A minibinder against a Paenibacillus histidine phosphatase

The binder covers a surface of helices and loops on a Paenibacillus protein of the histidine phosphatase superfamily (Branch 1). The patch mixes exposed aromatic and aliphatic side chains with polar and charged groups, and the 65-residue binder meets it mainly with its first and third helices. All structures and outcomes here are computed rather than measured, with each mutation's effect inferred from how a predicted interface is rated.

Target sequence: MKIAIVICPEARHAQDPGRRSLQGPGLTPRGRKQAAELAERMPLEDSDAIVAGPFLRMLQASRLWAGNSGASRFVHPLAGTRQYPFRFDLAMQPHERPLELAEVVGQFGEWLPVPGLPEHLWFQGVHTMPPLLFAQQAARFVSWCRTLQKSRVVIVTDEGMRDTLADVLAHEQDFDNCLFL

Starting binder sequence: GYPEEDIEIARQWLEALAQEGYITKEQVEEKLQEILKKVPPDSTPKERLRFIFTQLEETMEIINQ

Predicted structure:
Amino acid sequence: MKIAIVICPEARHAQDPGRRSLQGPGLTPRGRKQAAELAERMPLEDSDAIVAGPFLRMLQASRLWAGNSGASRFVHPLAGTRQYPFRFDLAMQPHERPLELAEVVGQFGEWLPVPGLPEHLWFQGVHTMPPLLFAQQAARFVSWCRTLQKSRVVIVTDEGMRDTLADVLAHEQDFDNCLFL
Amino acid sequence: GYPEEDIEIARQWLEALAQEGYITKEQVEEKLQEILKKVPPDSTPKERLRFIFTQLEETMEIINQ
Repeated sequence: MKIAIVICPEARHAQDPGRRSLQGPGLTPRGRKQAAELAERMPLEDSDAIVAGPFLRMLQASRLWAGNSGASRFVHPLAGTRQYPFRFDLAMQPHERPLELAEVVGQFGEWLPVPGLPEHLWFQGVHTMPPLLFAQQAARFVSWCRTLQKSRVVIVTDEGMRDTLADVLAHEQDFDNCLFL
Repeated sequence: GYPEEDIEIARQWLEALAQEGYITKEQVEEKLQEILKKVPPDSTPKERLRFIFTQLEETMEIINQ
């Protein structure tokens, strides 16, 4: 199994809490073009799984990339945001807080939220999760990816989670199967 | 989730803070009980869990001051 970790294309930043979107920041027009170009350059296939973080920008990019392909489509909190290097911050910024699961289901109905996860992962996410607890959830996430028995699992996430997962996967036996895009 | 699972999640979070040195191990149960006392009695399971995490975030804010 190959794992490809992809940084979400260009998205808007939350600039003003008083003007924040209820759904958080989405892709810019350039970000949408980047996702469409990725679909042309690296098309997904039936043997692929694509895993989006529960964030508007990540779901938008993943939907554009997956298009009409036969790839299996999942949403998982461990593809969401994560501080790198980790620090104990006081609060999450708007772009660091995941979409409500009802919003994911309502807007991205063809995407399957991974079942059986602790409820708090869906609303709290893992951005500020203490390192010892995060390590447990990351190990379960990697194990879940292996159970899919797909040729390639593509993870659409942000820079902080990409760098975090790179450290997590550094202890896997076959790093030549990991791509960081 | 059931209330016992939510309480255990909160305890695990506080224990992780104690392991990192932000609070003492003796403070884990004290802080947990302080949070649980504040939970509104008519909360749904979802509202209770969200409230608990709001209190954990507030605990982090106080620690980092």

Each variant is compared with the parent sequence, the best design up to that point. Mutations always refer to the binder.

With L17→N + E57→P, predicted binding is greatly reduced. In helix 1, L17 rests against target F88, whereas asparagine only grazes target P130. In helix 3, E57 forms a salt bridge with target R97 and a hydrogen bond to Q124, and proline keeps neither. Proline also lacks the amide hydrogen that a helix needs, which may explain why other contacts along helix 3 disappear.

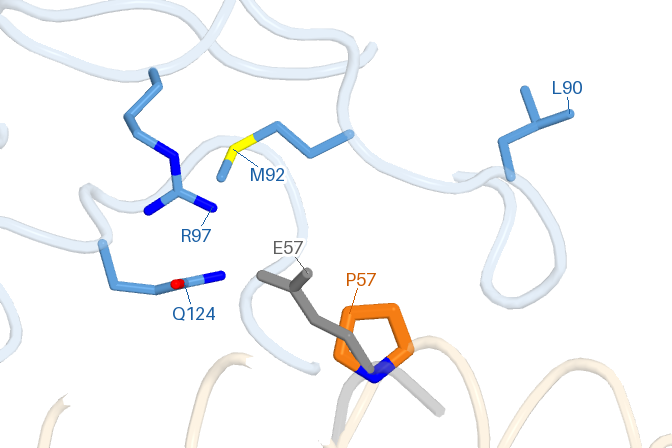
E57→P near target L90, M92, R97 and Q124, with the old side chain gray, the new one orange and target residues blue. Only one of the repeated predictions is pictured each time, with dashes for its possible hydrogen bonds; a bond that most other predictions lack is treated as absent in the text.

F53→K + N64→S is strongly disfavored by the calculation. Both sites lie in helix 3, where F53 lies against target H120, F123 and Q124, and N64 hydrogen-bonds to the backbone of target F88. The variant has no reliable pose, so its contacts cannot be read, but a flexible, charged lysine is plausibly a poor substitute for a broad ring.

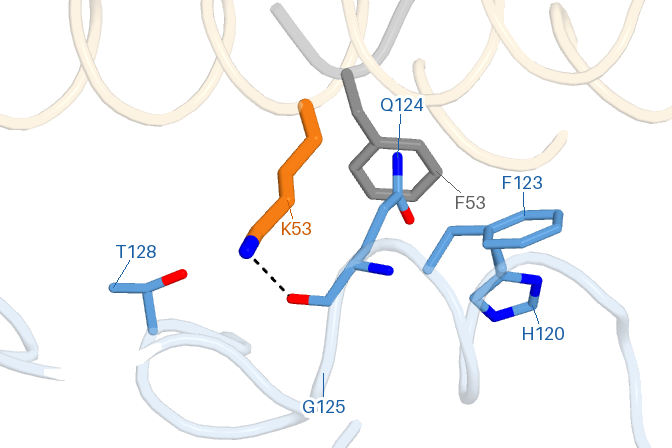
F53→K with target H120, F123, Q124, G125 and T128.

Y22→K + E61→K comes out ahead in the prediction. In the loop after helix 1, lysine touches target F88 as tyrosine does. In helix 3, E61 skims target A91 and K61 has no stable partner. The contacts do not explain the gain, though a more positive binder may suit nearby acidic groups such as target D89. Both lysines enter the parent sequence.

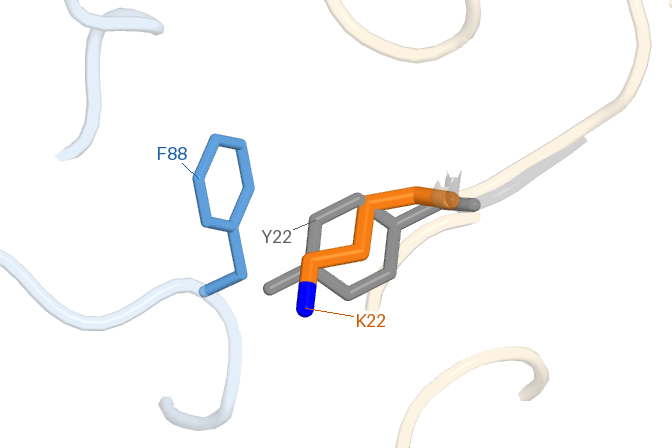
Y22→K beside target F88.

The pair E20→R + F53→L makes the modelled interaction much weaker. Arginine retains the contact of helix 1 residue E20 with target F88. Leucine still reaches target H120 and F123 but not Q124, and the binder shifts, pulling its L17 away from target F88 and its Q19 from target L132. Hydrophobicity alone may be insufficient at position 53, although the charge reversal at 20 could also be responsible.

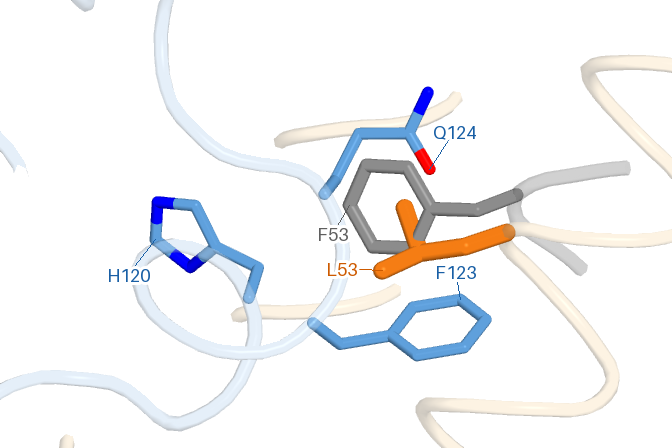
F53→L with target H120, F123 and Q124.

A16→R + L49→R is predicted to be highly deleterious. A16 in helix 1 sits against target P130 and L133, and L49 in helix 3 against target E119 and F123. No dependable pose emerges. Long, charged side chains probably fit badly at one or both of these close contacts.

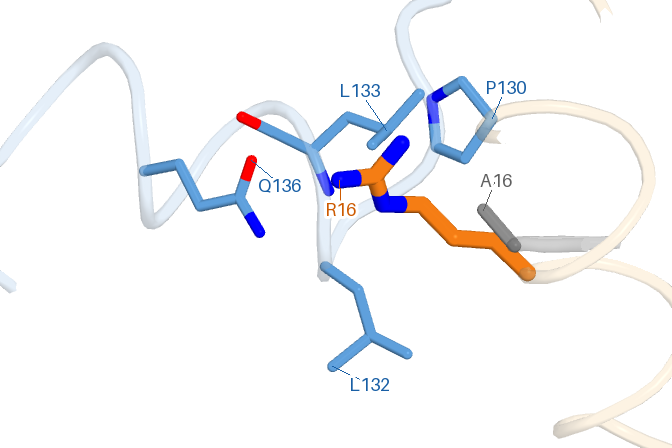
A16→R, laid onto the parent's pose, with target P130, L132, L133 and Q136.

For E20→V + F53→H, the prediction falls far behind the parent sequence, again without a trustworthy pose. Histidine offers target H120, F123 and Q124 a smaller, more polar ring than phenylalanine. Valine, the replacement for the glutamate beside target F88, is shorter and less suited to a helix. Either could contribute.

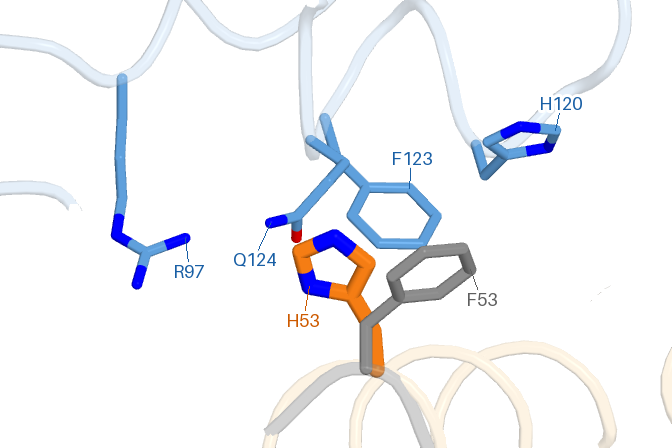
F53→H, laid onto the parent's pose, with target R97, H120, F123 and Q124.

L49→F + R50→T sharply reduces predicted binding. The new ring touches target H120 and F123 instead of E119 and F123. Next to it in helix 3, threonine loses both the salt bridge of R50 to target E100 and its contact with F123. The binder's E57 also parts from target R97, and its E5 approaches the like-charged target E119, so poorer charge pairing is a likely factor.

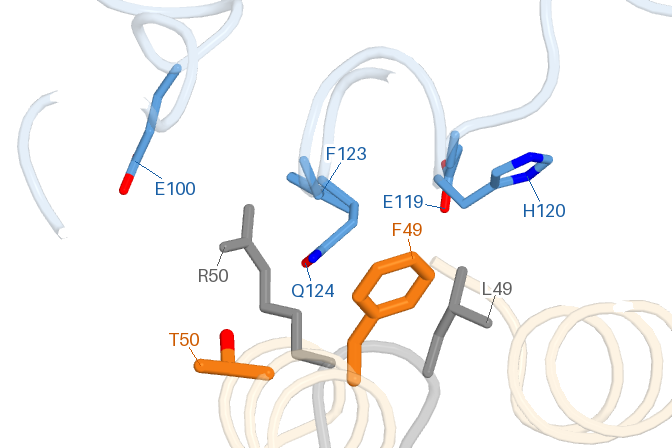
L49→F + R50→T with target E100, E119, H120, F123 and Q124.

The calculation strongly disfavors K22→Y + F53→K, and cannot place the binder with confidence. Tyrosine at 22 already lies against target F88 in the starting design, so suspicion falls mainly on removing the F53 ring from target H120, F123 and Q124.

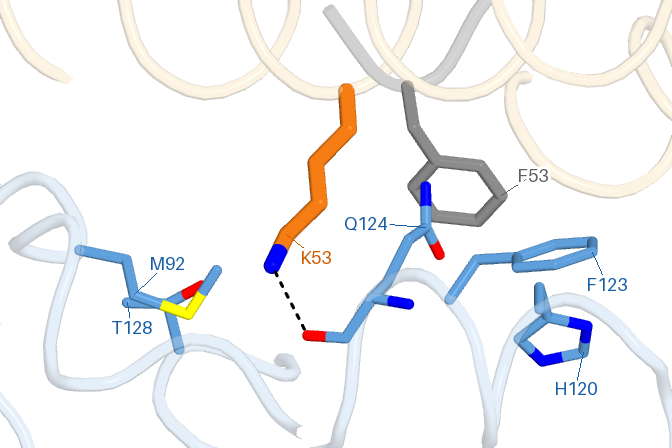
F53→K with target M92, H120, F123, Q124 and T128.

With M60→Q + N64→S, the modelled interaction gets stronger. Near the end of helix 3, M60 only brushes target F88 and T128. Glutamine settles against F88 and hydrogen-bonds to the T128 backbone, which suggests a use for a polar tip on a side chain of similar length. Serine gives up the hydrogen bond of N64 but stays against target F88 and D89. Helix 1 gains contacts with target T128, P130 and L132, while the salt bridge from E57 to target R97 lapses. Both mutations are carried forward.

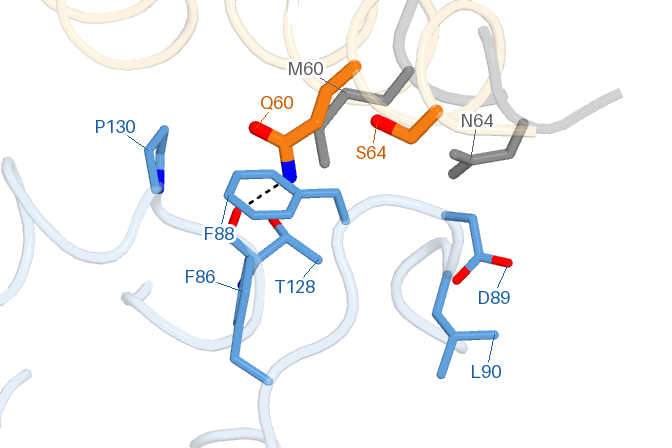
M60→Q + N64→S with target F86, F88, D89, L90, T128 and P130.

F53→K + S64→N comes out far behind in the prediction. Lysine touches target Q124 and hydrogen-bonds to its backbone, but leaves H120 and F123. The restored asparagine loses the contacts of serine with target F88 and D89. With F53→K faring badly alongside different partners, a hydrogen bond appears to be poor compensation for the ring.

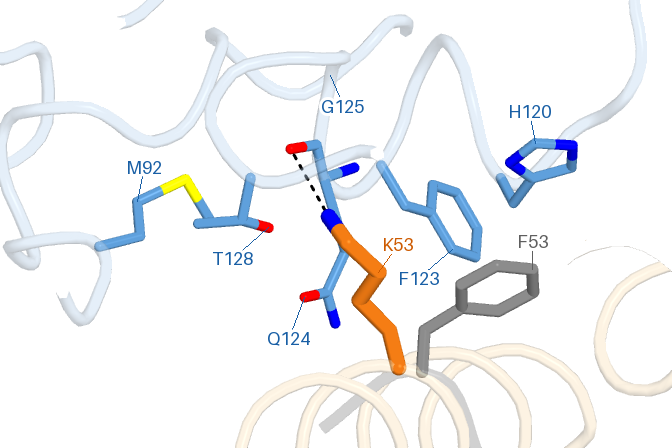
F53→K with target M92, H120, F123, Q124, G125 and T128.

E20→D + K22→L is predicted to be neutral. E20 now touches target F88, P131 and L132 and hydrogen-bonds to the L132 backbone, while the shorter aspartate reaches only F88. Leucine takes over the contact of K22 with F88. New contacts to target Q124 and a recovered salt bridge to R97 may offset the losses. The parent sequence is retained.

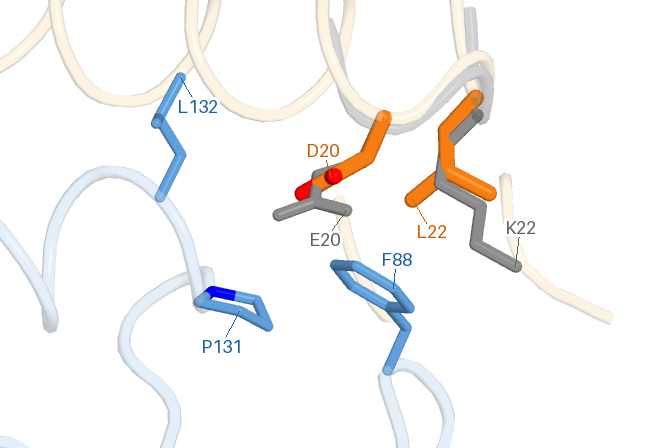
E20→D + K22→L with target F88, P131 and L132.

After R50→S + Q60→S, the modelled interaction is far weaker. S50 still touches target F123 but cannot form a salt bridge with E100. S60 loses the hydrogen bond to the target T128 backbone and hardly reaches F88. Serine seems too short for at least one of these roles.

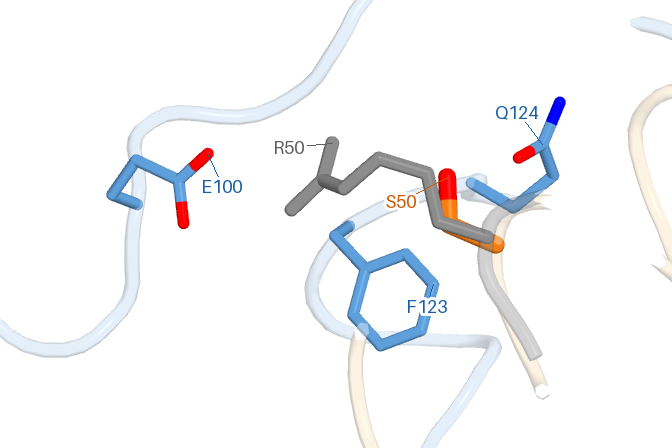
R50→S with target E100, F123 and Q124.

L17→H + L49→I is heavily disfavored. Histidine keeps target F88 but loses P130, and isoleucine keeps target E119 but loses F123. Binder residues 19, 20 and 22 also lose contacts with target L132 or F88, despite a new salt bridge from R50 to target E119. As with asparagine earlier, a polar residue at 17 may unsettle this hydrophobic region.

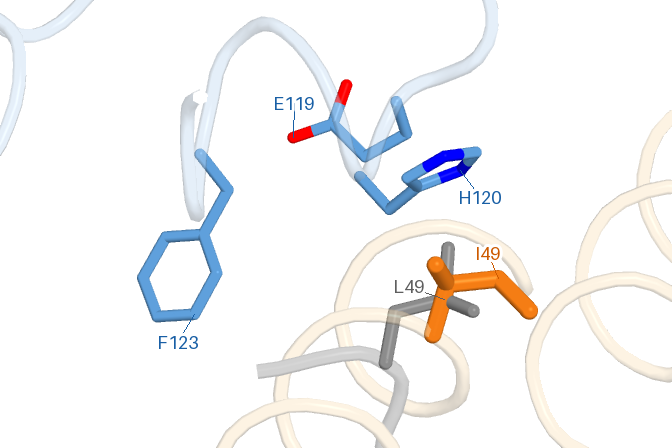
L49→I with target E119, H120 and F123.

Predicted binding drops steeply with E57→D + Q60→E. In the parent sequence, E57 touches target A91, M92 and T128, hydrogen-bonding to T128 and the M92 backbone. Aspartate bonds to Q124 and T128 but no longer reaches A91 or M92. E60 stays on target F88 but loses the bond to the T128 backbone, probably because a carboxylate cannot donate to a carbonyl as an amide can.

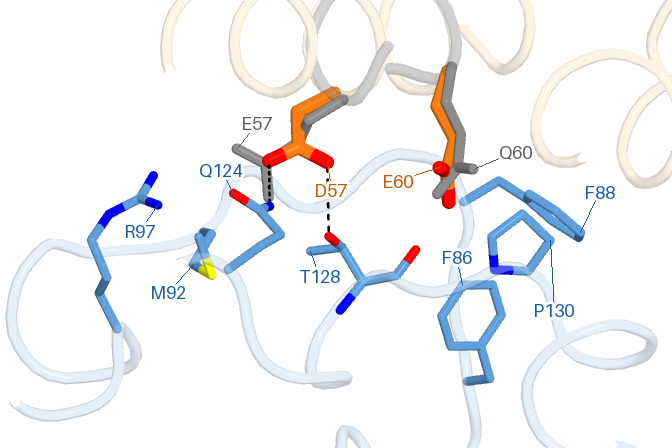
E57→D + Q60→E with target F86, F88, M92, R97, Q124, T128 and P130.

W13→I + E57→D is predicted to be deleterious, though less severely. W13 in helix 1 spans target T128, M129, P130 and L133, of which isoleucine covers only the last two. Here D57 preserves both hydrogen bonds of E57 but no longer lies against target A91 and M92. Both substitutions shrink the area covered, a plausible source of the loss.

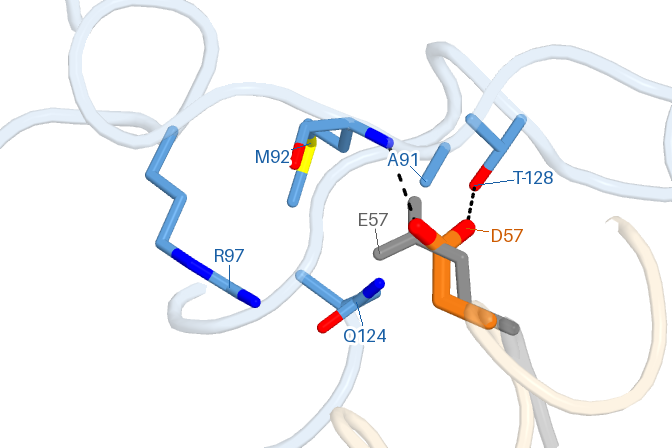
E57→D with target A91, M92, R97, Q124 and T128.

K22→Q + Q60→M leaves predicted binding essentially unchanged. Glutamine is yet another residue able to meet target F88 from position 22. Methionine loses the bond to the target T128 backbone and only skims F86, F88 and T128, but the binder's E57 regains target R97 and its S64 bonds to the target D89 backbone. The hydrogen bond from Q60 therefore looks dispensable. The parent sequence stays as it is.

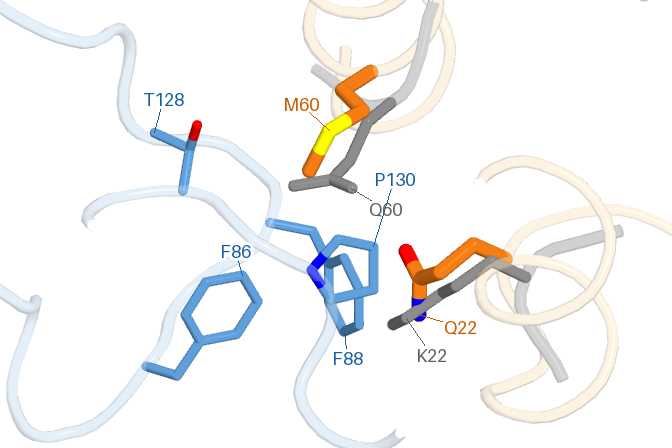
K22→Q + Q60→M with target F86, F88, T128 and P130.

L49→T + T59→I is favored by the calculation. Threonine touches target E119 and H120, where leucine touches E119 and F123. The binder's K46 now meets target E119, and its R50 adds a salt bridge to the same residue. A small polar side chain may suit this charged edge, although that bridge also appears in the disfavored variant containing I49. Position 59 has no lasting target contact before or after, so any benefit there is presumably indirect, perhaps through stabilizing helix 3. Both mutations are kept.

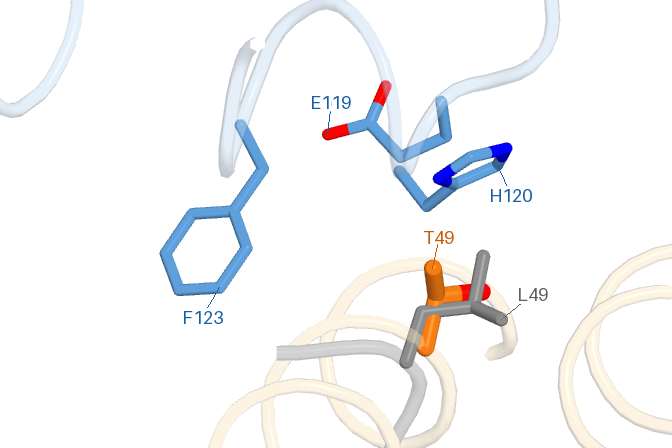
L49→T with target E119, H120 and F123.

This variant is the best overall, far ahead of the starting design in the prediction and with a confidently modelled interface. It carries Y22→K + L49→T + T59→I + M60→Q + E61→K + N64→S.

Final binder sequence: GYPEEDIEIARQWLEALAQEGKITKEQVEEKLQEILKKVPPDSTPKERTRFIFTQLEEIQKIISQ

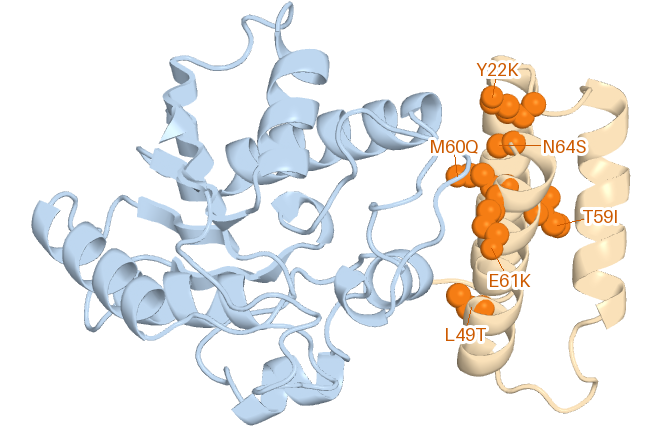
The final complex, with the target pale blue, the binder pale orange and side chains that differ from the start as orange spheres.

Because every variant changes two positions, the preferences of single residues remain inferences. The predictions favor a hydrophobic core on the binder's face: F53 against target H120 and Q124, W13 across the stretch from T128 to L133, and L17 on F88 and P130, with a small A16 alongside. Around it they favor long charged side chains, R50 for target E100 and E119, and E57 for target R97 and Q124. At the edges they favor threonine at 49, glutamine or methionine at 60 and serine at 64, while position 22 accepts lysine, leucine or glutamine. The changes to avoid, on these predictions, are replacing F53, making 17 polar, shortening 13, 50 or 57, putting proline in helix 3, placing bulky residues at 16 or 49, and using serine or glutamate at 60.